The target is 2,4-dihydroxyhept-2-ene-1,7-dioic acid aldolase from Alphaproteobacteria.

Target sequence: MNRLITRGAVTTPTASRYLTQLCKHFAHKIPVEYGANSGRADFPGGSCHFDADDATLSLRLEADSEQSLQHIKAVVEDHLVRFGWRESLNITWESR

Starting nanobody, numbered sequentially along the chain: EVQLVESGGGLVQPGGSLRLSCAASGFTLEDYYMSWVRQAPGKGLEWIGRIYWGGTIIYNPSLKSLVTISRDNSKNTLYLQMNSLRAEDTATYYCARDGDIDFDYEYWGQGTTVTVSS

Predicted structure:
């Protein structure tokens, strides 16, 4: 069975701050490892990799099923949008 | 103080349709992930689907063609529409407040019973 992958990106001047907020929150429930500009959260059925530079927060989701991929995508998107409420963030997901 | 009250269950004929309601109190329904689950007599819990904060809905693939989840935030109410009901859909149906990272049914209601019989 092939692993499912999708990529997302958010244009923001504060990508590292959002990366930290997401990883800190997820670490309450799941295994997380992160620094200022990169991170990884291990969800049931998959993972999300975060990468931040001065203009972009990049997301790479891996999952063992479409259901797990959609779950991780929904969780990450929901939290990012809420943390970035003042900026009206939009995640652009790779169509694949 | 958190309460979930399911309603709308009853006796229905095979092939029929039924809409279940879940009235939430003590919290704002749209601030939480919410799930429908069911338990047939003598069986374990079967997850039906989940609605996320932004309105994304993910269904159990084996039930996806039979059910539709919706939410009315102005009434703080979650719904489960069921169509083309069969005898094997006889169960007690519960709504549950779910975790925002993993599956964690911390609060759930008393359930509403659906019986599918001729």
């Amino acid at each position: 069975m092939n692993r499912l992958i999708t990529r997302g990106a958010v244009t923001t001047p504060t990508a590292s701050r959002y990366l930290t907020q997401l990883c800190k929150h997820f670490a309450h429930k799941i295994p997380v490892e992160y620094g200022a500009n990169s991170g990884r959260a291990d969800f049931p059925g998959g993972s999300c990799h975060f990468d931040a530079d001065d203009a972009t927060l990049s997301l790479r989701l891996e999952a063992d099923s479409e259901q797990s991929l959609q779950h991780i995508k929904a969780v990450v998107e929901d939290h990012l949008v809420r943390f970035g409420w003042r900026e009206s963030l939009n995640i652009t997901w790779e169509s694949r | 103080e958190v309460q979930l009250v399911e309603s709308g269950g009853g006796l229905v004929q095979p092939g029929g349709s039924l809409r279940l309601s879940c009235a939430a109190s003590g919290f704002t329904l749209e601030d939480y992930y919410m799930s429908w689950v069911r338990q047939a007599p003598g069986k374990g819990l079967e997850w039906i689907g989940r609605i996320y904060w932004g309105g994304t809905i993910i269904y159990n693939p084996s039930l996806k063609s039979l059910v539709t989840i919706s939410r009315d935030n102005s009434k703080n109410t979650l719904y489960l529409q069921m169509n083309s009901l069969r005898a094997e859909d006889t169960a007690t149906y519960y709504c549950a407040r779910d975790g925002d990272i993993d599956f964690d049914y911390e609060y759930w209601g008393q359930g509403t019973t659906v019986t599918v019989s001729s």

All structures and outcomes here are predictions, and none has been checked by experiment.

## Mutant 1: position 54

The binder takes arginine in place of Gly54, a CDR2 residue that only grazes the target's Asp78. The substitution is expected to help, and this mutant becomes the incumbent. Arg54 forms a salt bridge with target Glu77 and lies against Asp78 and Val81. Reaching this acidic stretch of helix probably outweighs what binder Ile101 loses: packing with target Phe43 and a backbone hydrogen bond to His71.

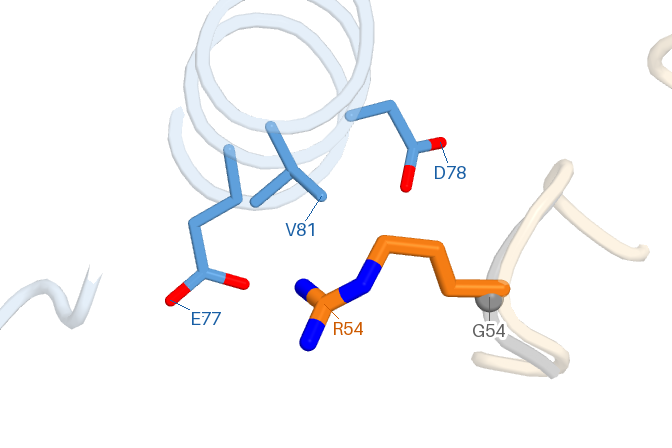
Arginine (orange) in place of Gly54 (gray), with target Glu77, Asp78 and Val81 (blue). Only one of the repeated predictions is pictured each time, with dashes for its possible hydrogen bonds; the text goes by what most predictions agree on, which may be fewer bonds.

## Mutant 2: position 31

CDR1 receives glutamate in place of Asp31, which in the incumbent just brushes target Arg82. No appreciable change is expected, so aspartate stays. The longer acid makes equally marginal contact.

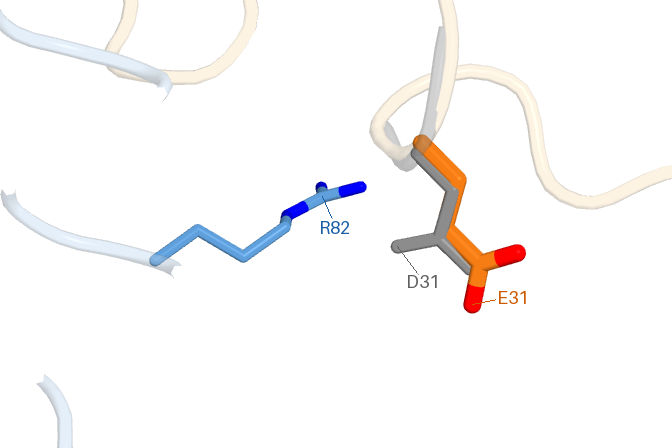
Glutamate in place of Asp31, near target Arg82.

## Mutant 3: position 53

Aspartate goes in place of Trp53, which rests against target Asp78, His79 and Arg82 and makes a backbone hydrogen bond to Asp78. This is expected to hurt greatly. No reliable binding arrangement emerges, plausibly because a broad ring gives way to a small acid beside another acid.

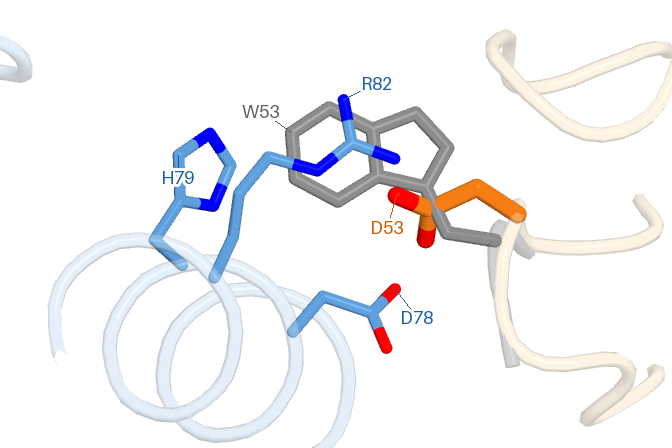
Aspartate in place of Trp53, overlaid on the incumbent's pose, with target Asp78, His79 and Arg82.

## Mutant 4: position 58

This mutant has proline in place of Ile58, whose side chain meets target Gln70 and His71. It is expected to hurt badly. Pro58 keeps no stable contact, although binder Ile101 recovers its lost interactions. Besides removing packing, proline may distort the CDR2 backbone.

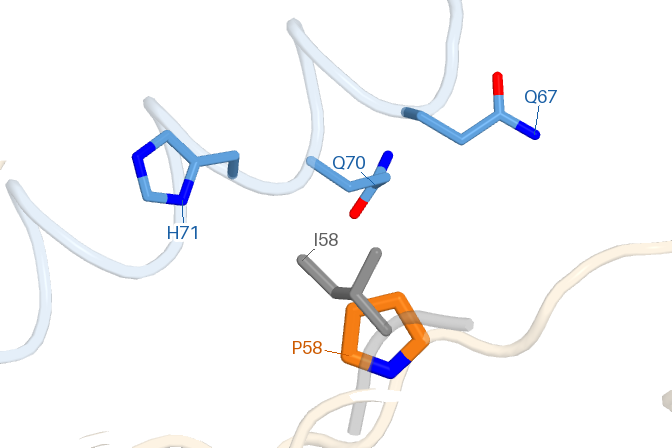
Proline in place of Ile58, with target Gln67, Gln70 and His71.

## Mutant 5: positions 33 and 54

Phenylalanine in place of Tyr33 comes with asparagine in place of Arg54. The tyrosine touches target Val75 and Asp78 and hydrogen-bonds to the latter, while the arginine pairs with Glu77. Together they are expected to hurt severely, and the binder's placement becomes uncertain. Losing either the hydroxyl or the positive charge could loosen the hold on the acidic helix.

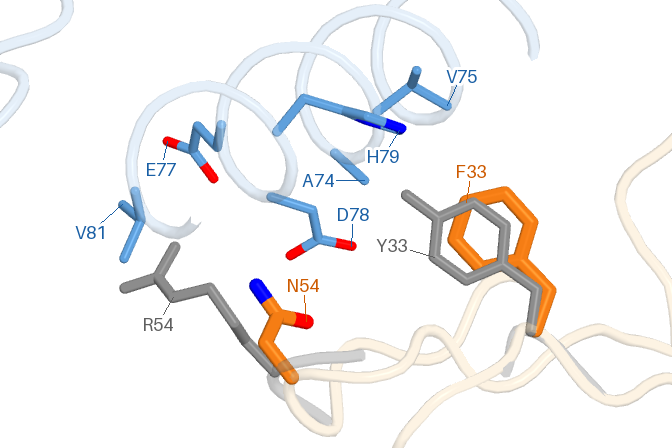
Phenylalanine in place of Tyr33 and asparagine in place of Arg54, overlaid on the incumbent's pose, with target Val75, Glu77 and Asp78.

## Mutant 6: positions 53 and 101

The substitutions are threonine in place of Trp53, which covers target Asp78, His79 and Arg82, and leucine in place of Ile101, which nestles among target His25, Phe26, Lys29 and Ile30. The pair is expected to hurt greatly. The complex cannot be modelled with confidence, perhaps because two packing sites change at once.

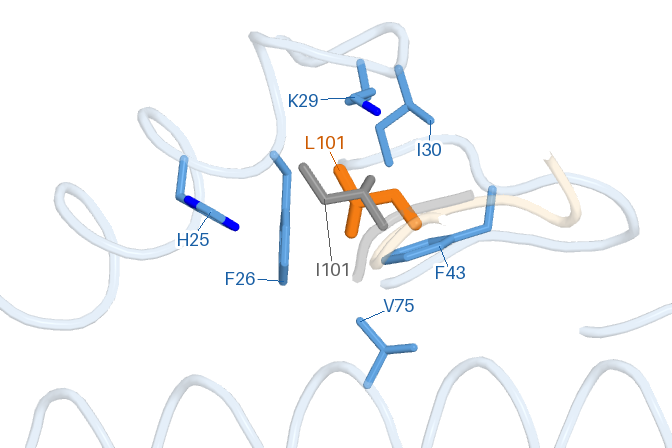
Leucine in place of Ile101, with target His25, Phe26, Lys29 and Ile30.

## Mutant 7: positions 33 and 53

Serine in place of Tyr33 and glutamine in place of Trp53 alter two neighbours of target Asp78. This is expected to hurt badly, and no dependable pose results. Smaller polar side chains probably cannot cover the helix as the rings do.

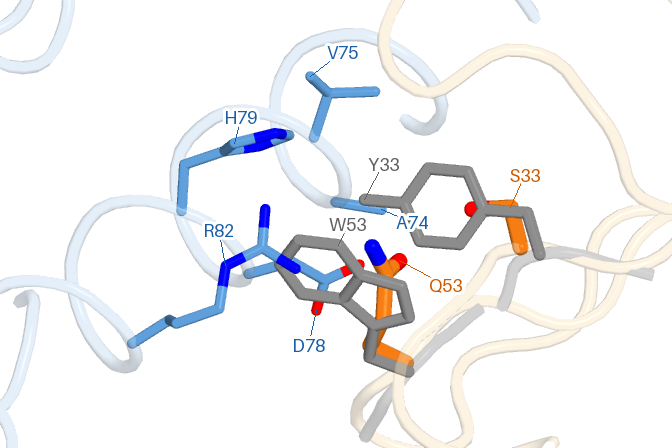
Serine in place of Tyr33 and glutamine in place of Trp53, with target Val75, Asp78, His79 and Arg82.

## Mutant 8: positions 33 and 103

Here asparagine stands in place of Tyr33, a partner of target Val75 and Asp78, and tyrosine in place of Phe103, which leans on target His71. The combination is expected to hurt severely, leaving the binding geometry unresolved. Loss of Tyr33 is a plausible cause, but the added hydroxyl at 103 may contribute.

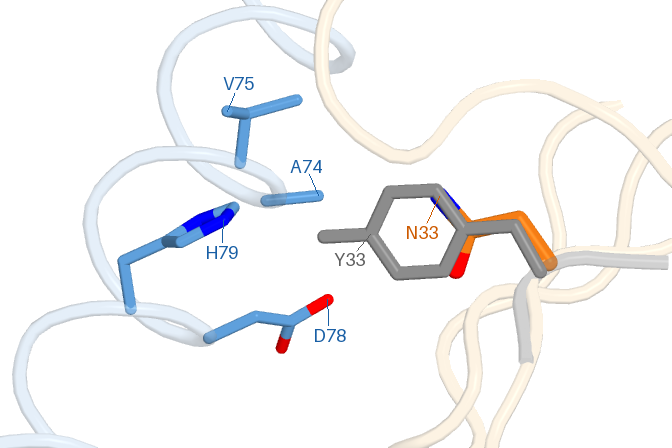
Asparagine in place of Tyr33, with target Val75 and Asp78.

## Mutant 9: positions 50 and 54

CDR2 gets glutamine in place of Arg50, which skims target His71, and histidine in place of Arg54, the partner of target Glu77. These are expected to hurt greatly. There is no trustworthy pose to interpret, though removing two positive charges may suit the acidic helix poorly.

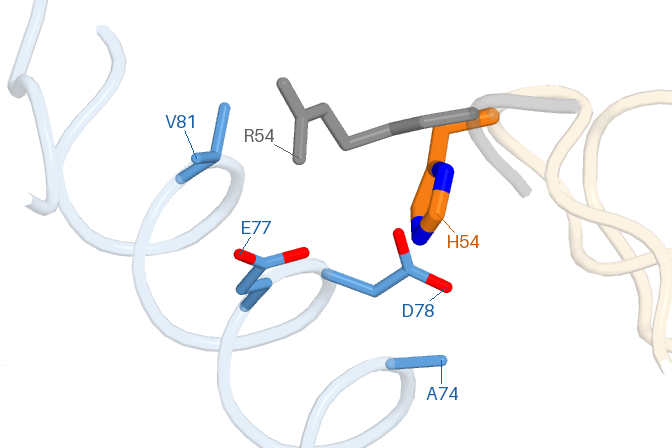
Histidine in place of Arg54, overlaid on the incumbent's pose, with target Glu77, Asp78 and Val81.

## Mutant 10: positions 53 and 58

Phenylalanine in place of Trp53 changes the ring over target Asp78, His79 and Arg82, while leucine in place of Ile58 changes the branching beside Gln70 and His71. The pair is expected to hurt. Both positions keep their partners, binder Asp31 gains a salt bridge to target Arg82, and binder Ile101 regains target Phe43 and His71. These contacts do not explain the decline.

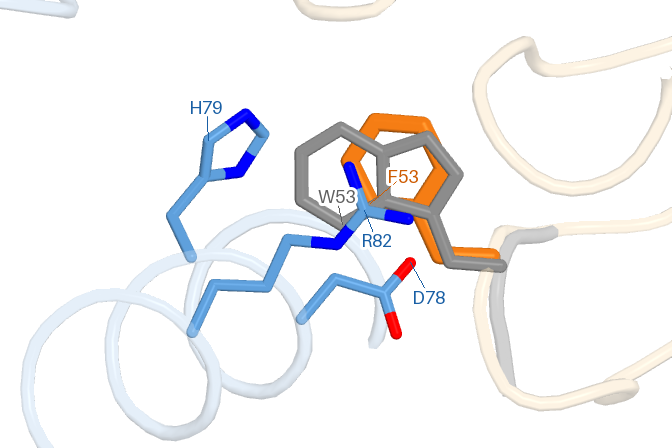
Phenylalanine in place of Trp53, with target Asp78, His79 and Arg82.

## Mutant 11: positions 100 and 104

CDR3 takes histidine in place of Asp100, which hydrogen-bonds to target His25 and His79, and tryptophan in place of Asp104, which forms a salt bridge with target Lys29. This is expected to hurt badly. His100 only grazes target Val75 and His79, and Trp104 finds no lasting partner. Binder Ile101 trades target His25 for Phe43, and binder Asp31 pairs with target Arg82. The acids' lost polar interactions probably outweigh those gains.

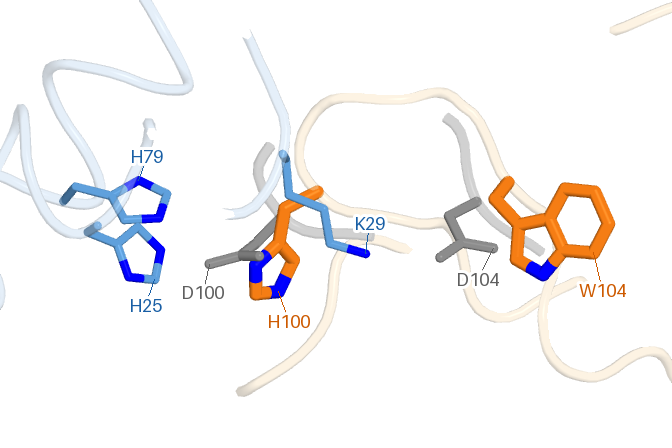
Histidine in place of Asp100 and tryptophan in place of Asp104, with target His25, Lys29 and His79.

## Mutant 12: positions 53 and 101

Aspartate in place of Trp53, the cover for target Asp78, His79 and Arg82, now accompanies tyrosine in place of Ile101, which sits by target Phe26 and its neighbours. The substitutions are expected to hurt severely, and the binder has no clear placement. Aspartate alone does the same, so tyrosine's effect is unknown.

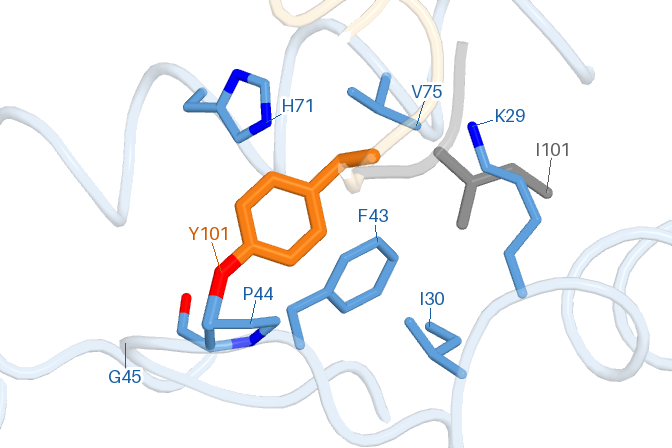
Tyrosine in place of Ile101, with target Lys29, Ile30, Phe43 and His71.

## Mutant 13: positions 52 and 54

Phenylalanine goes in place of Tyr52, which touches target His71 and Ala74 and hydrogen-bonds to His71, and lysine in place of Arg54, which pairs with target Glu77. Together they are expected to hurt greatly. Phe52 keeps the packing without the hydrogen bond, Lys54 holds no steady contact, and binder Trp47 gains contact with target His71. The missing hydroxyl, the missing guanidinium group or both may be responsible.

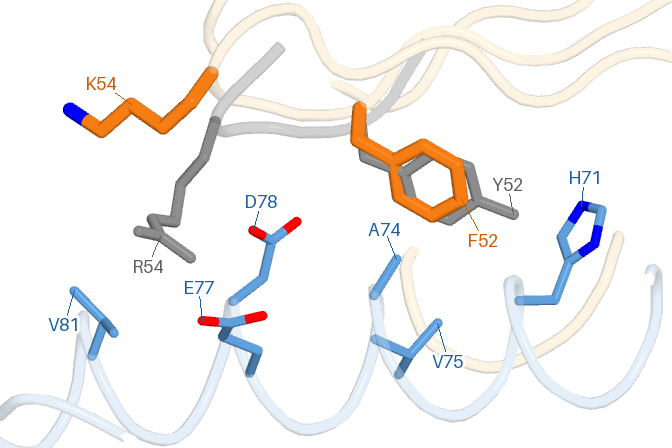
Phenylalanine in place of Tyr52 and lysine in place of Arg54, with target His71, Ala74 and Glu77.

## Mutant 14: positions 102 and 103

CDR3 receives threonine in place of Asp102, which lightly touches target Lys29 and Pro44, and proline in place of Phe103, which rests on target His71. The pair is expected to help, and both join Arg54 in the new incumbent. Thr102 packs against target Pro44, Pro103 has no persistent contact, and binder Ile101 regains its backbone hydrogen bond to target His71. Threonine may suit the nonpolar Pro44 ring while proline steadies CDR3, but neither is tested alone.

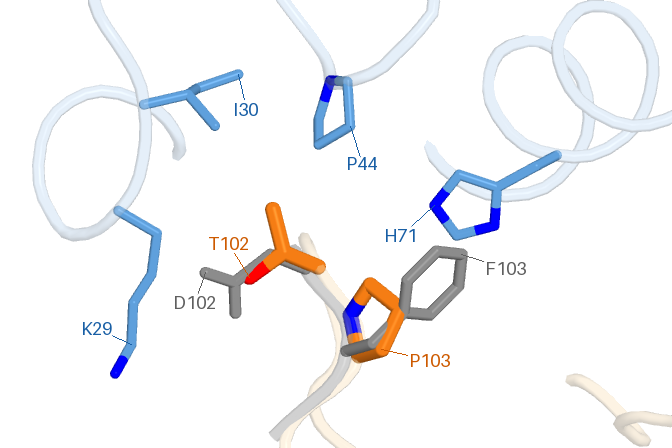
Threonine in place of Asp102 and proline in place of Phe103, with target Lys29, Pro44 and His71.

## Mutant 15: position 101

Leucine in place of Ile101 now appears alone, at a position contacting target His25, Phe26, Lys29, Ile30 and His71. It is expected to hurt. Leucine keeps Phe26, Lys29 and the backbone bond to His71 but loses His25 and Ile30, suggesting that isoleucine's branching fits this patch better.

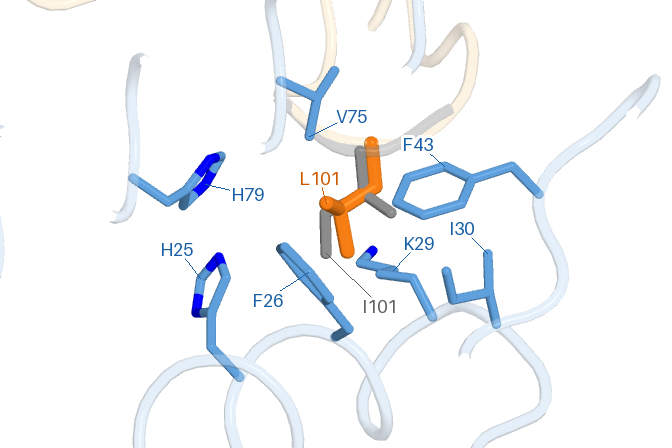
Leucine in place of Ile101, with target His25, Phe26, Lys29 and Ile30.

## Mutant 16: positions 53 and 54

Lysine in place of Trp53 and tryptophan in place of Arg54 change the residues spanning target Glu77, Asp78, His79, Val81 and Arg82. This is expected to hurt badly, with no convincing complex. Order probably matters: the ring moves away from His79, and the positive charge shifts from Glu77 toward Arg82.

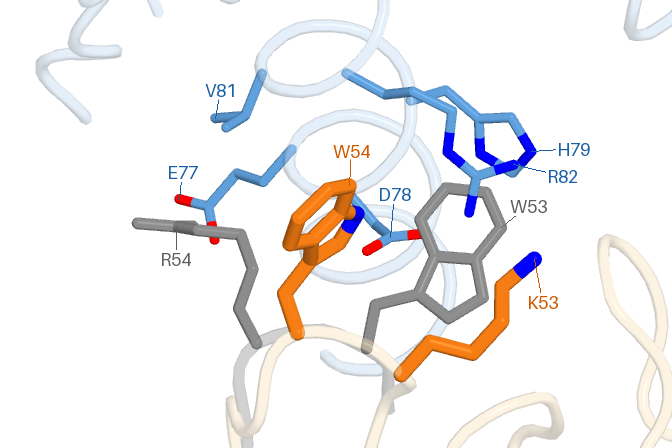
Lysine in place of Trp53 and tryptophan in place of Arg54, with target Glu77, Asp78, His79, Val81 and Arg82.

## Mutant 17: position 53

The binder carries tyrosine in place of Trp53, over target Asp78, His79 and Arg82. The substitution is expected to hurt. Tyrosine retains those neighbours but loses the backbone hydrogen bond to Asp78. Since the phenylalanine-containing mutant keeps that bond and also falls behind, tryptophan's larger surface may be what matters.

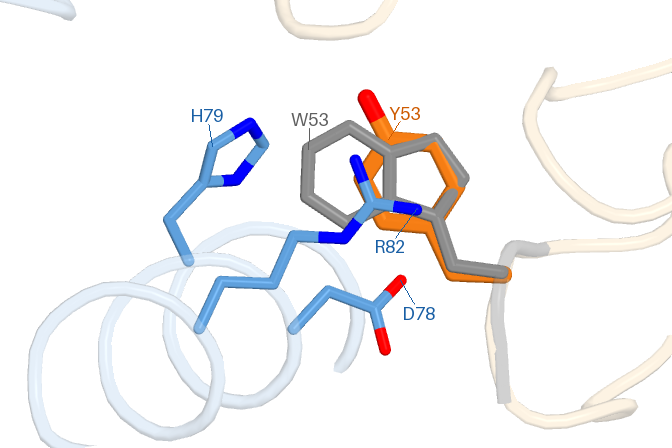
Tyrosine in place of Trp53, with target Asp78, His79 and Arg82.

## Mutant 18: positions 52 and 58

Tryptophan in place of Tyr52, beside target His71 and Ala74, comes with leucine in place of Ile58, beside target Gln70 and His71. They are expected to hurt severely, and the pose becomes unreliable. Leu58 is compatible with a defined pose in mutant 10, so suspicion falls on the bulkier ring at 52.

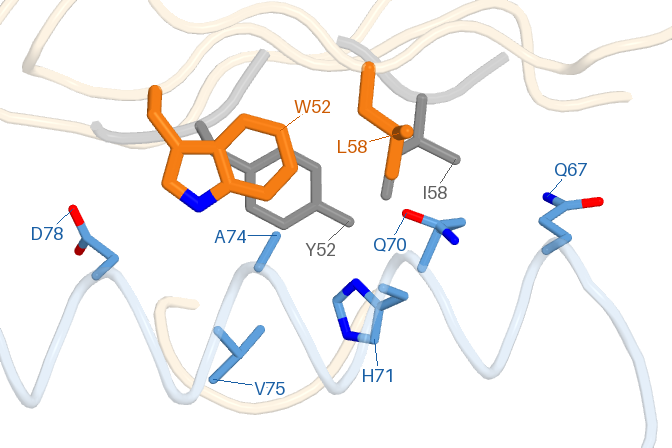
Tryptophan in place of Tyr52 and leucine in place of Ile58, with target Gln70, His71 and Ala74.

## Mutant 19: position 52

Asparagine stands in place of Tyr52, which hydrogen-bonds to target His71 and lies against it and Ala74. This is expected to hurt greatly, and the binder cannot be confidently placed. Asparagine is probably too short to reproduce either the packing or the bond.

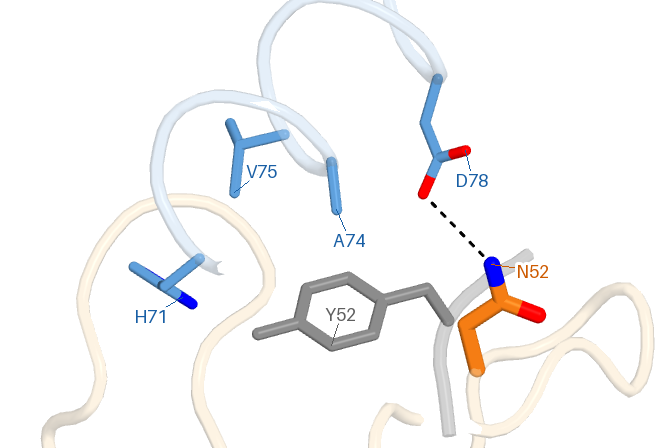
Asparagine in place of Tyr52, with target His71 and Ala74.

## The preferred design and what the target wants

Mutant 14 is best overall, and its Arg54, Thr102 and Pro103 together are expected to help greatly relative to the start, with a confidently modelled interface.

Final sequence: EVQLVESGGGLVQPGGSLRLSCAASGFTLEDYYMSWVRQAPGKGLEWIGRIYWRGTIIYNPSLKSLVTISRDNSKNTLYLQMNSLRAEDTATYYCARDGDITPDYEYWGQGTTVTVSS

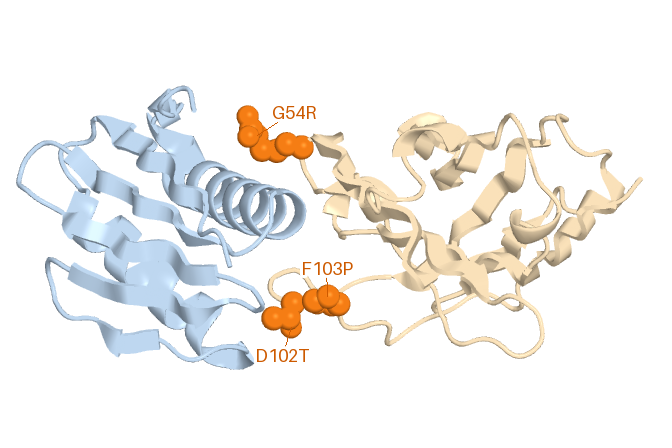
The final complex, with the target pale blue, the binder pale orange and side chains that differ from the start as orange spheres.

Along the target helix from Gln67 to Arg82, the predictions favor aromatic packing combined with polar bonds. Binder Tyr33 bonds to target Asp78, binder Tyr52 bonds to target His71, and binder Trp53 covers target Asp78, His79 and Arg82. They also favor arginine at 54 to reach target Glu77, and isoleucine at 58 against target Gln70 and His71. Framework residues Trp47 and Pro61 meet target Gln67 but are never varied.

In CDR3, the predictions favor isoleucine at 101 for the patch around target Phe26, with threonine and proline together at 102 and 103. Aspartates at 100 and 104, also tested only as a pair, serve target His25, His79 and Lys29.

The predictions argue against small or charged replacements for Trp53, asparagine at 52, proline at 58, and combinations that remove Tyr33 or Arg54. Even close relatives, such as tyrosine at 53 or leucine at 101, are expected to hurt.